# Designing a minibinder against a DUF4332 protein

The target is a DUF4332 domain-containing protein from Verrucomicrobiaceae, and the sequence used may cover just one domain.

Target sequence: MQTESLHHIPGITRSQAGLLEASGVKSTEDLAKNHPEKLLRWMTEVNADQRIVRRLPDLNQVAQWINEARSLQPA

Its site is mostly helical. Trp42, Leu39 and Val46 offer nonpolar surface, with positive Lys38 and Arg41 and negative Glu45 and Asp49 nearby. Ala22, Ser23, the loop residue Gly24 and Asp30 form another part of the site.

Starting binder, a helical design of 82 residues: MKKLSLEELKEELRKRFERFLKKQLEESPNLVLKHPKATVRVFLKENREDVRGLSKEEIESLEEFLKDYAEQYERFVERRRR

Structure prediction before any mutation:
């Protein structure tokens, strides 16, 4: 239904948004489809190659982002 | 006989990797196509018990083998998108 930019998710920094995009997550719809551990695993390996962020987000941060994204999706 | 040769292990993991790639392409095609090295590393992390006893050289050989497979798969998918 509605695809929203990642800027609708509070707490995602600009560099973190870049890493999410490089990891295949470009919208809140994409983010809502993910699971925290799996997404962080992908972000970790992509960042190892591309060094987009200085520090990876922790699992709780990713889980919060995903929960927010899921709340933005249509019922 | 509980140990597989490197060649037998490569073929077993290639079969699992093919299924992994098919699933990932359905979920996030850009991720696989743009990051074959990261894709291999995520896969191997999920299968670390099977590679635990390998030497550094054997791990590098396996990583290169799977990376080459992913790159061939990437070319196959790219051609079909035309």

Nothing here is measured in a lab: every structure and every outcome is computed. Each variant applies its swaps to the best design so far and is compared with it.

## 1. Positions 27, 38 and 46

With p.Glu27Ser/p.Ala38Val/p.Glu46Gln, predicted affinity falls. Originally, binder Glu27 grazes target Lys38, binder Ala38 rests against target Glu45 and Val46, and binder Glu46 forms a salt bridge with target Arg41. The variant has no reliable placement. Lost charge or crowding by valine could be responsible, and the starting design is kept.

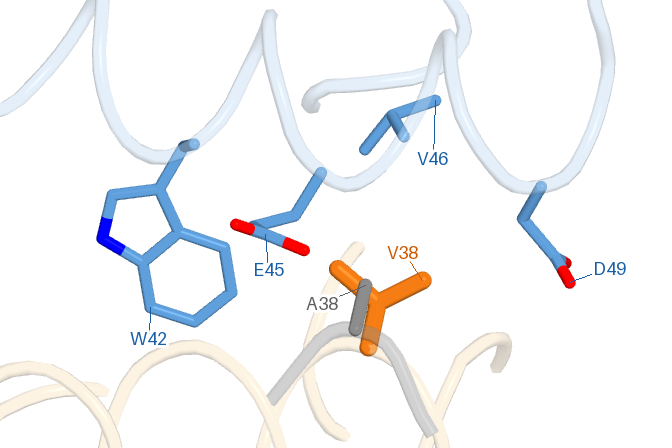
Binder swap p.Ala38Val near target Trp42, Glu45, Val46 and Asp49, with the old side chain gray, the new one orange and target residues blue. Only one of the repeated predictions is pictured each time, with dashes for its possible hydrogen bonds; the discussion ignores those that don't recur across predictions.

## 2. Position 34

Predicted affinity rises sharply with p.Lys34Ala. The old lysine, in binder helix 2, sits near target Lys26, positive charge against positive charge. Alanine instead tucks against target Ser23. Binder Gln24 and Ser28 gain hydrogen bonds to target Lys38, and binder Asn30 to target Asp30. Binder Lys23 no longer sits near target Lys38, while binder His35 loses its hydrogen bond to the backbone of target Ala22.

Removing a long, repelling side chain probably lets the binder settle more favorably. This becomes the best design so far.

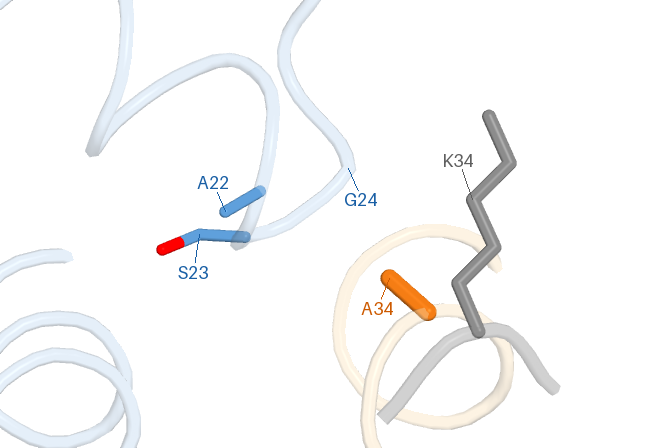
Binder swap p.Lys34Ala beside target Ala22, Ser23 and Gly24, with the old binder superimposed on the new pose.

## 3. Positions 31, 42 and 45

The variant p.Leu31Ile/p.Val42Ala/p.Lys45Ile ranks far lower and is discarded. Before the swaps, binder Leu31 and Val42 both contact target Trp42, and binder Lys45 pairs with target Glu45. Afterward, the pose is uncertain. Reshaping one nonpolar contact, shrinking another and removing a salt bridge could each contribute.

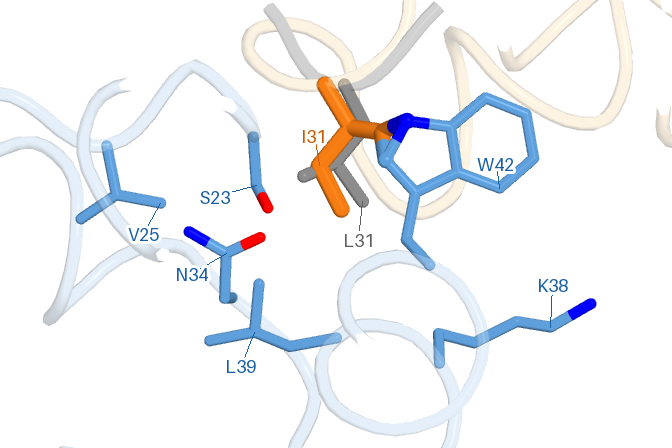
Binder swap p.Leu31Ile among target Ser23, Val25, Asn34, Lys38, Leu39 and Trp42.

## 4. Position 31

On its own, p.Leu31His is predicted to impair binding severely. Leucine lies against target Trp42 and hydrogen-bonds to it through the backbone. Histidine trades these contacts for a hydrogen bond to target Asn34. Binder Ala34 also loses touch with target Ser23, and binder Thr39 loses its hydrogen bond to Trp42. The new polar contact apparently cannot replace a close nonpolar fit, so leucine stays.

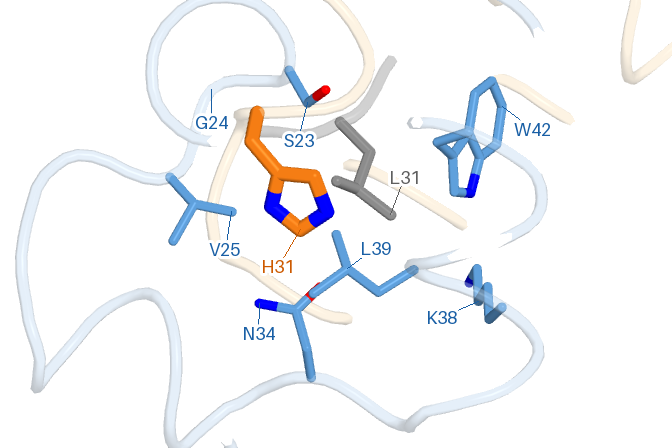
Binder swap p.Leu31His with target Ser23, Gly24, Val25, Asn34, Lys38, Leu39 and Trp42.

## 5. Position 80

Predicted affinity is essentially unchanged by p.Arg80Ala. Neither side chain at this position in binder helix 4 makes lasting contact with the target, which likely explains the indifference. The swap is not kept.

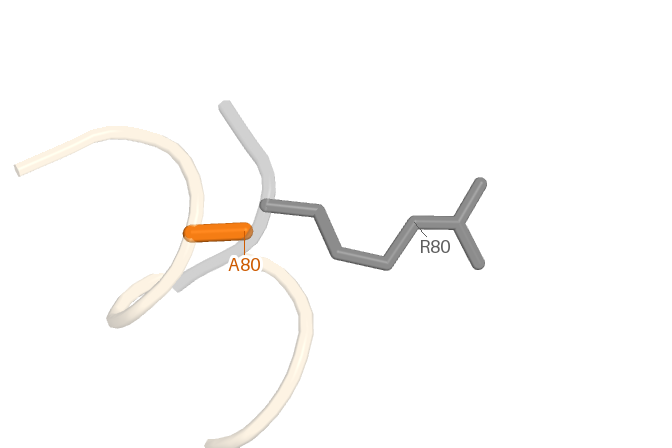
Binder swap p.Arg80Ala, with no target residue near enough to draw.

## 6. Position 42

With p.Val42Phe, predicted affinity decreases steeply. Valine in binder helix 3 nestles against target Arg41, Trp42 and Glu45, whereas the phenylalanine variant cannot be placed with confidence. Both residues are hydrophobic, so the likely problem is an aromatic ring too large for the space. Valine stays.

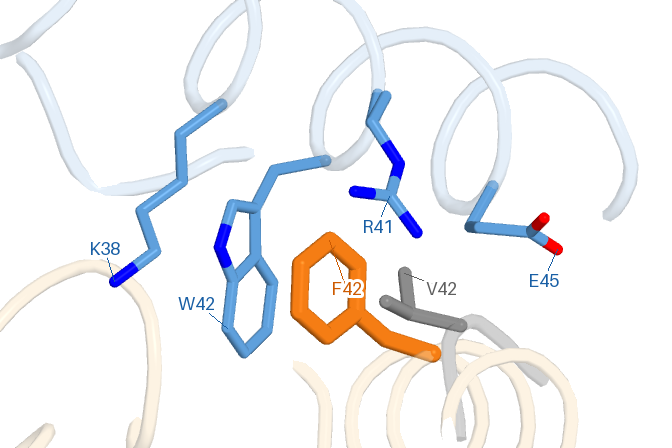
Binder swap p.Val42Phe near target Lys38, Arg41, Trp42 and Glu45.

## 7. Positions 1, 24 and 30

Predicted affinity is higher with p.Met1Ser/p.Gln24Asn/p.Asn30Asp. Binder position 1 has no stable target contact either way. The shorter Asn24 keeps glutamine's hydrogen bond to target Lys38 but gives up its contact with target Trp42. Binder Asp30 leans against target Gly24, and the former hydrogen bond to target Asp30 gives way to two negative charges lying close together.

These contacts do not readily explain the gain, and no swap can be credited alone. All three are carried into the best design so far.

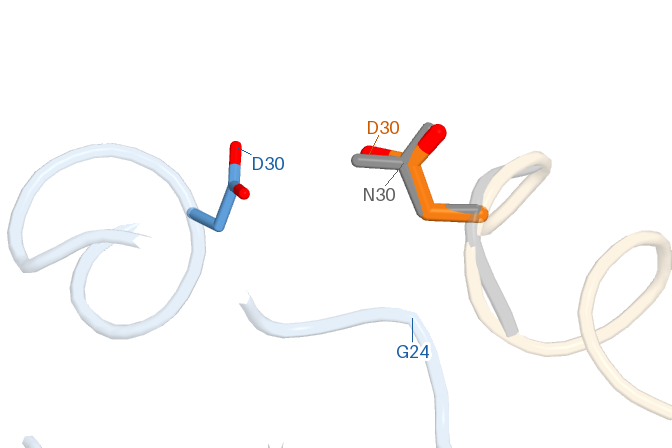
Binder swap p.Asn30Asp beside target Gly24 and Asp30.

## 8. Positions 34, 41 and 45

The swaps p.Ala34Leu/p.Arg41Tyr/p.Lys45Asn make predicted affinity fall a long way. Binder Ala34 had fitted against target Ser23, while binder Arg41 and Lys45 formed salt bridges with target Glu45. No dependable pose remains. Losing the positive partners of Glu45 is a plausible cause, as is extra bulk at position 34. The variant is dropped.

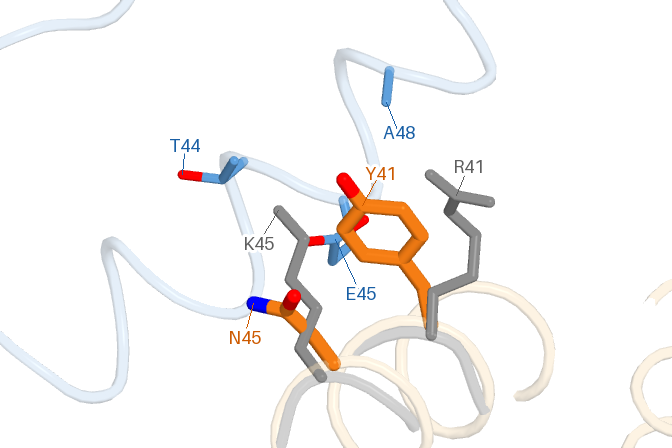
Binder swaps p.Arg41Tyr/p.Lys45Asn near target Thr44, Glu45 and Ala48, overlaid on the earlier design's pose.

## 9. Position 27

The charge reversal p.Glu27Lys ranks much lower. In the best design so far, this helix 1 glutamate forms a salt bridge with target Lys38. Lysine finds no lasting partner, and binder Asn24 and Ser28 also lose their hydrogen bonds to Lys38.

Binder Leu31 gains contact with target Ser23, and binder Glu46 pairs with target Arg41, but these evidently do not compensate. The negative charge probably helps hold this stretch of the binder beside Lys38, and glutamate is retained.

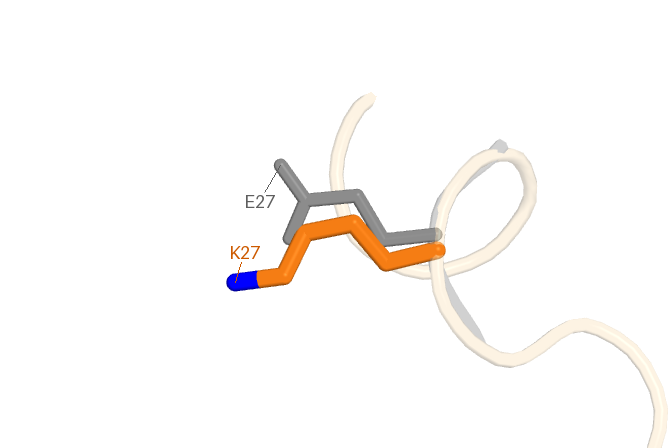
Binder swap p.Glu27Lys, with the old binder superimposed on the new pose and no target residue within drawing range.

## 10. Positions 27, 31 and 35

For p.Glu27Asp/p.Leu31Met/p.His35Phe, predicted affinity is far lower. Beforehand, binder Glu27 reaches target Lys38, binder Leu31 touches target Leu39 and Trp42, and the binder's loop residue His35 hydrogen-bonds to target Asp49 and Gln50. The variant's position is unresolved. Aspartate has a shorter reach, methionine a different shape and phenylalanine no polar atoms in its ring, so any could be at fault. None is kept.

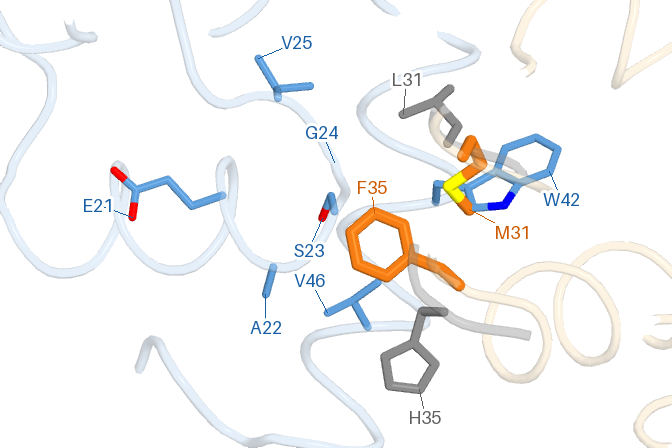
Binder swaps p.Leu31Met/p.His35Phe near target Ala22, Ser23, Trp42 and Val46, overlaid on the earlier design's pose.

## 11. Position 25

Predicted affinity decreases greatly with p.Leu25Ile, and the swap is rejected. Neither residue consistently touches the target. Yet binder Asn24 and Ser28 lose their hydrogen bonds to target Lys38, while new contacts join binder Leu31, Val32 and His35 to target Ser23, Trp42 and Ala22, respectively. The effect seems indirect: isoleucine branches closer to the backbone and may disturb how helix 1 sits.

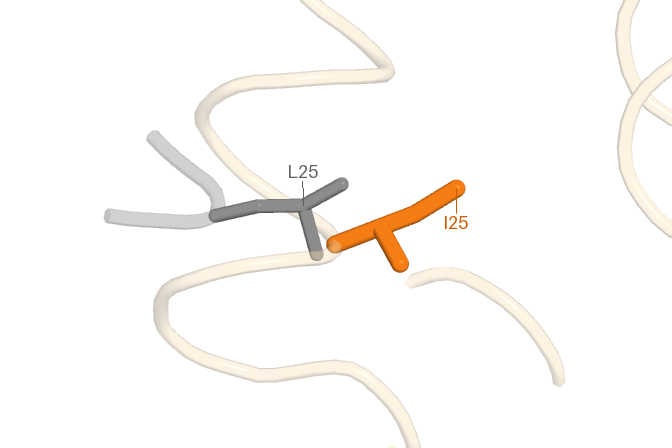
Binder swap p.Leu25Ile, with no target residue close enough to show.

## 12. Position 31

With p.Leu31Trp, the design ranks far lower. Leucine's contacts with target Leu39 and Trp42 give way to an unreliable pose. Tryptophan is largely nonpolar but much bigger. Taken with the histidine variant, this suggests that the position needs leucine's size and shape as well as its hydrophobicity. Leucine remains.

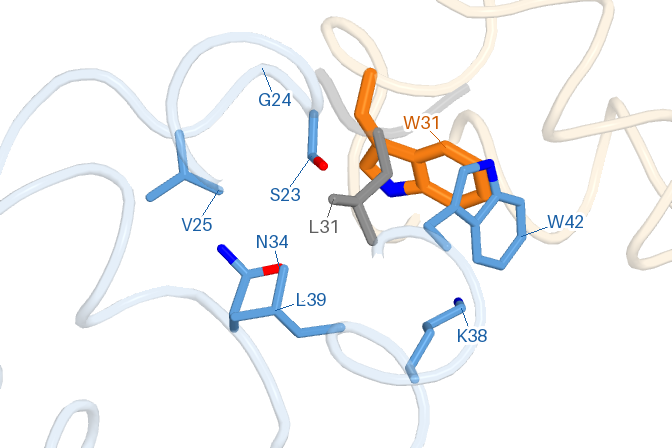
Binder swap p.Leu31Trp among target Ser23, Leu39, Trp42 and neighbors, overlaid on the earlier design's pose.

## 13. Positions 37, 41 and 42

The combination p.Lys37Arg/p.Arg41Gln/p.Val42Pro is predicted to impair binding heavily. In binder helix 3, Lys37 had paired with target Asp49, Arg41 had paired with target Glu45, and Val42 had touched target Trp42. No convincing complex emerges. Arginine preserves a charge, but glutamine removes one and proline tends to break helices. Their effects cannot be separated, and all are discarded.

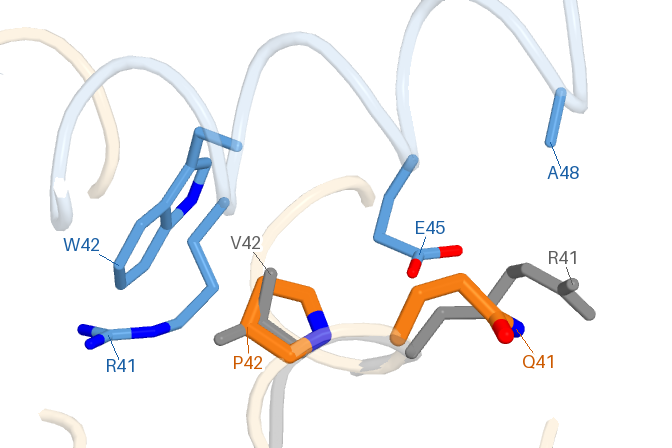
Binder swaps p.Val42Pro/p.Arg41Gln near target Arg41, Trp42, Glu45 and Ala48, overlaid on the earlier design's pose.

## 14. Positions 27, 32 and 46

Predicted affinity falls sharply with p.Glu27Pro/p.Val32Ile/p.Glu46Leu, which is set aside. Binder Val32 and Glu46 had only brushed target Trp42 and Arg41, respectively, whereas binder Glu27 held the salt bridge to target Lys38. The variant cannot be positioned reliably. Proline is a natural suspect, since it removes the charge and may distort helix 1, but it is not tested alone.

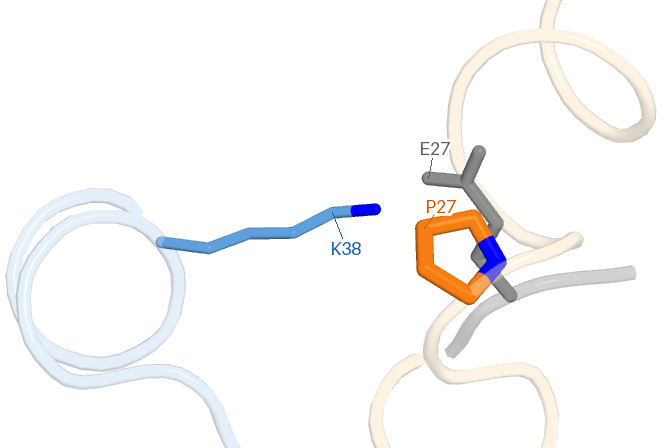
Binder swap p.Glu27Pro beside target Lys38.

## 15. Position 51

The swap p.Val51Ile leaves predicted affinity about level. This position in binder helix 3 has no persistent target contact before or after, and an extra methyl group seems to be tolerated. The best design so far stands.

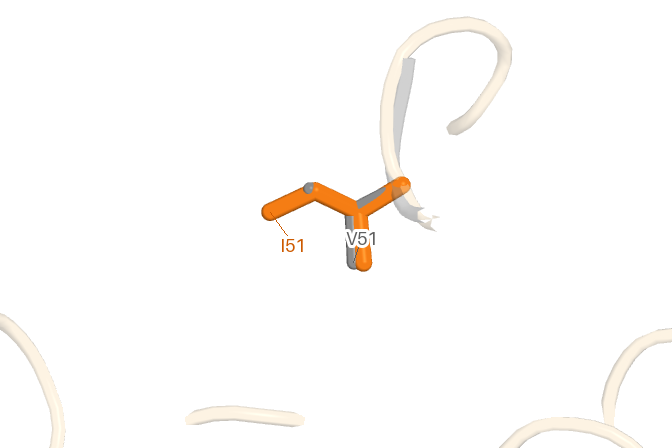
Binder swap p.Val51Ile, with no target residue within drawing range.

## 16. Positions 31, 41 and 45

Predicted affinity is much lower for p.Leu31Glu/p.Arg41Ile/p.Lys45His. Binder Leu31 had covered target Leu39 and Trp42, and binder Arg41 and Lys45 had balanced the charge of target Glu45. No trustworthy pose is found. Putting a charge on a nonpolar patch while removing salt bridges probably mismatches both regions. The variant is not adopted.

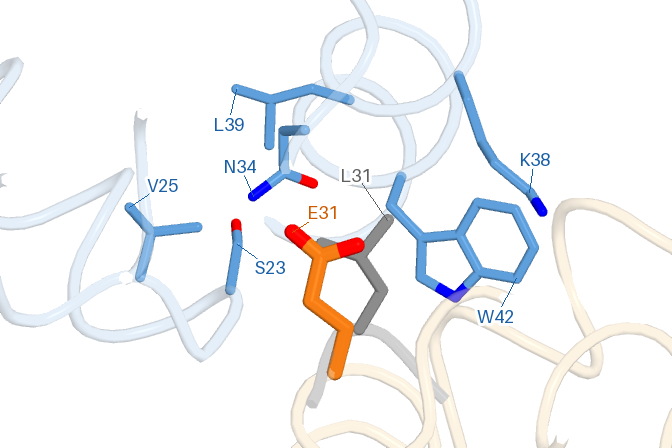
Binder swap p.Leu31Glu among target Lys38, Leu39, Trp42 and neighbors, overlaid on the earlier design's pose.

## 17. Positions 27, 34 and 46

The variant p.Glu27Val/p.Ala34Val/p.Glu46Gln ranks far lower and is dropped. Binder Glu27 had paired with target Lys38, binder Ala34 had met target Ser23, and binder Glu46 had skimmed target Arg41. The new arrangement is uncertain. Valine cannot form a salt bridge at position 27 and may be too bulky at 34, though neither effect is isolated.

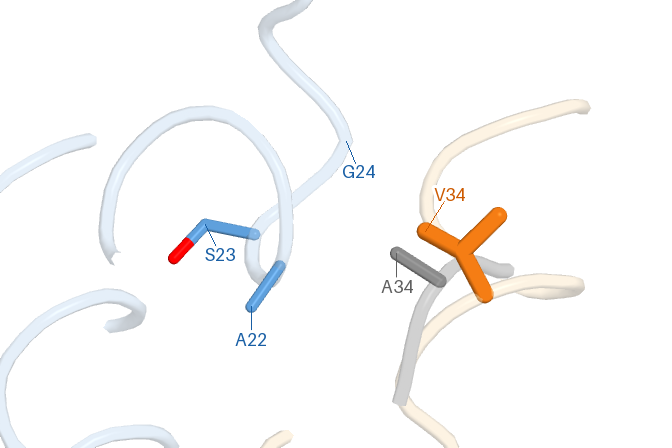
Binder swap p.Ala34Val beside target Ala22, Ser23 and Gly24, overlaid on the earlier design's pose.

## 18. Position 78

With p.Glu78Lys, predicted affinity holds roughly steady. Neither residue in binder helix 4 engages the target consistently. Unlike the same reversal at position 27, this one has no salt bridge with the target to break. It is not carried forward.

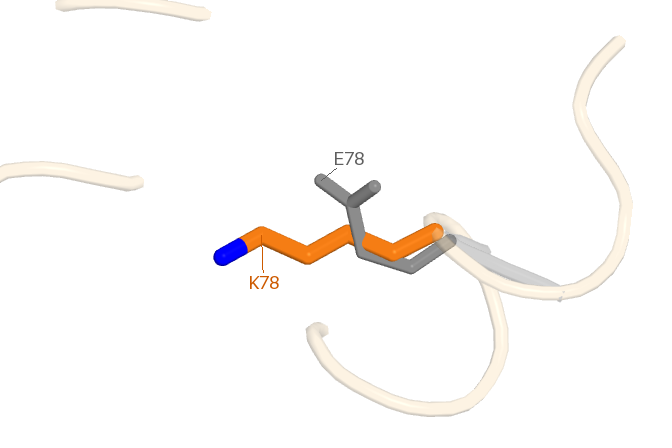
Binder swap p.Glu78Lys, with no target residue near enough to draw.

## 19. Position 19

The design ranks about the same with p.Arg19Lys. The swap preserves a positive charge in binder helix 1, and neither side chain maintains contact with the target. Arginine is kept.

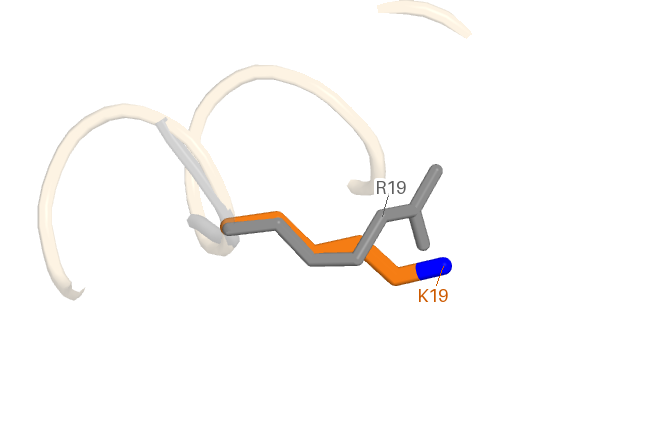
Binder swap p.Arg19Lys, with no target residue close enough to show.

## The resulting design

The overall best is variant 7, which carries p.Met1Ser/p.Gln24Asn/p.Asn30Asp/p.Lys34Ala. Its predicted affinity is far higher than the starting design's, and its interface is modelled with confidence.

Final sequence: SKKLSLEELKEELRKRFERFLKKNLEESPDLVLAHPKATVRVFLKENREDVRGLSKEEIESLEEFLKDYAEQYERFVERRRR

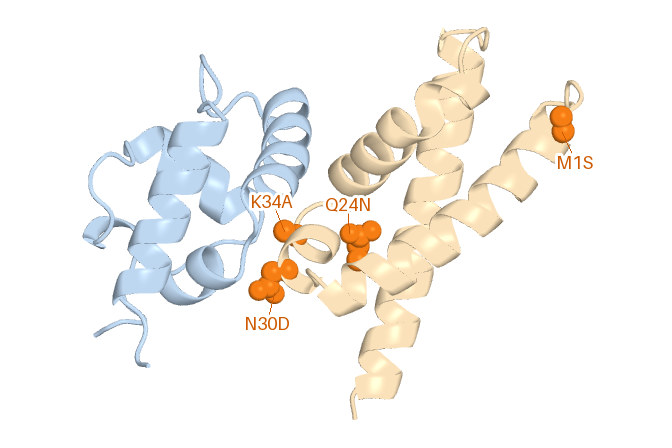
The final complex, with the target pale blue, the binder pale orange and side chains that differ from the start as orange spheres.

## What this target wants from a binder

The predictions favor a close nonpolar fit around target Trp42, supplied by binder Phe20, Leu31 and Val42, with a hydrogen bond from binder Thr39. Leucine at 31 and valine at 42 fare much better than the ring-bearing replacements tried. At binder position 34, facing target Ser23, small, neutral alanine is strongly preferred to lysine.

Around this center, the favored design matches the target's charges. Binder Glu27, Asn24 and Ser28 give target Lys38 an acidic partner and hydrogen bonds. Binder Arg41 and Lys45 meet target Glu45, binder Lys37 meets target Asp49, and binder His35 hydrogen-bonds to target Asp49 and Gln50. These four binder residues are changed only in combinations, so their individual importance is uncertain.

The predictions argue against positive charge at binder positions 27 and 34, bulky rings at 31 and 42, and isoleucine at 25, even though that position makes no direct contact. The swaps tried at binder positions 19, 51, 78 and 80 make little predicted difference.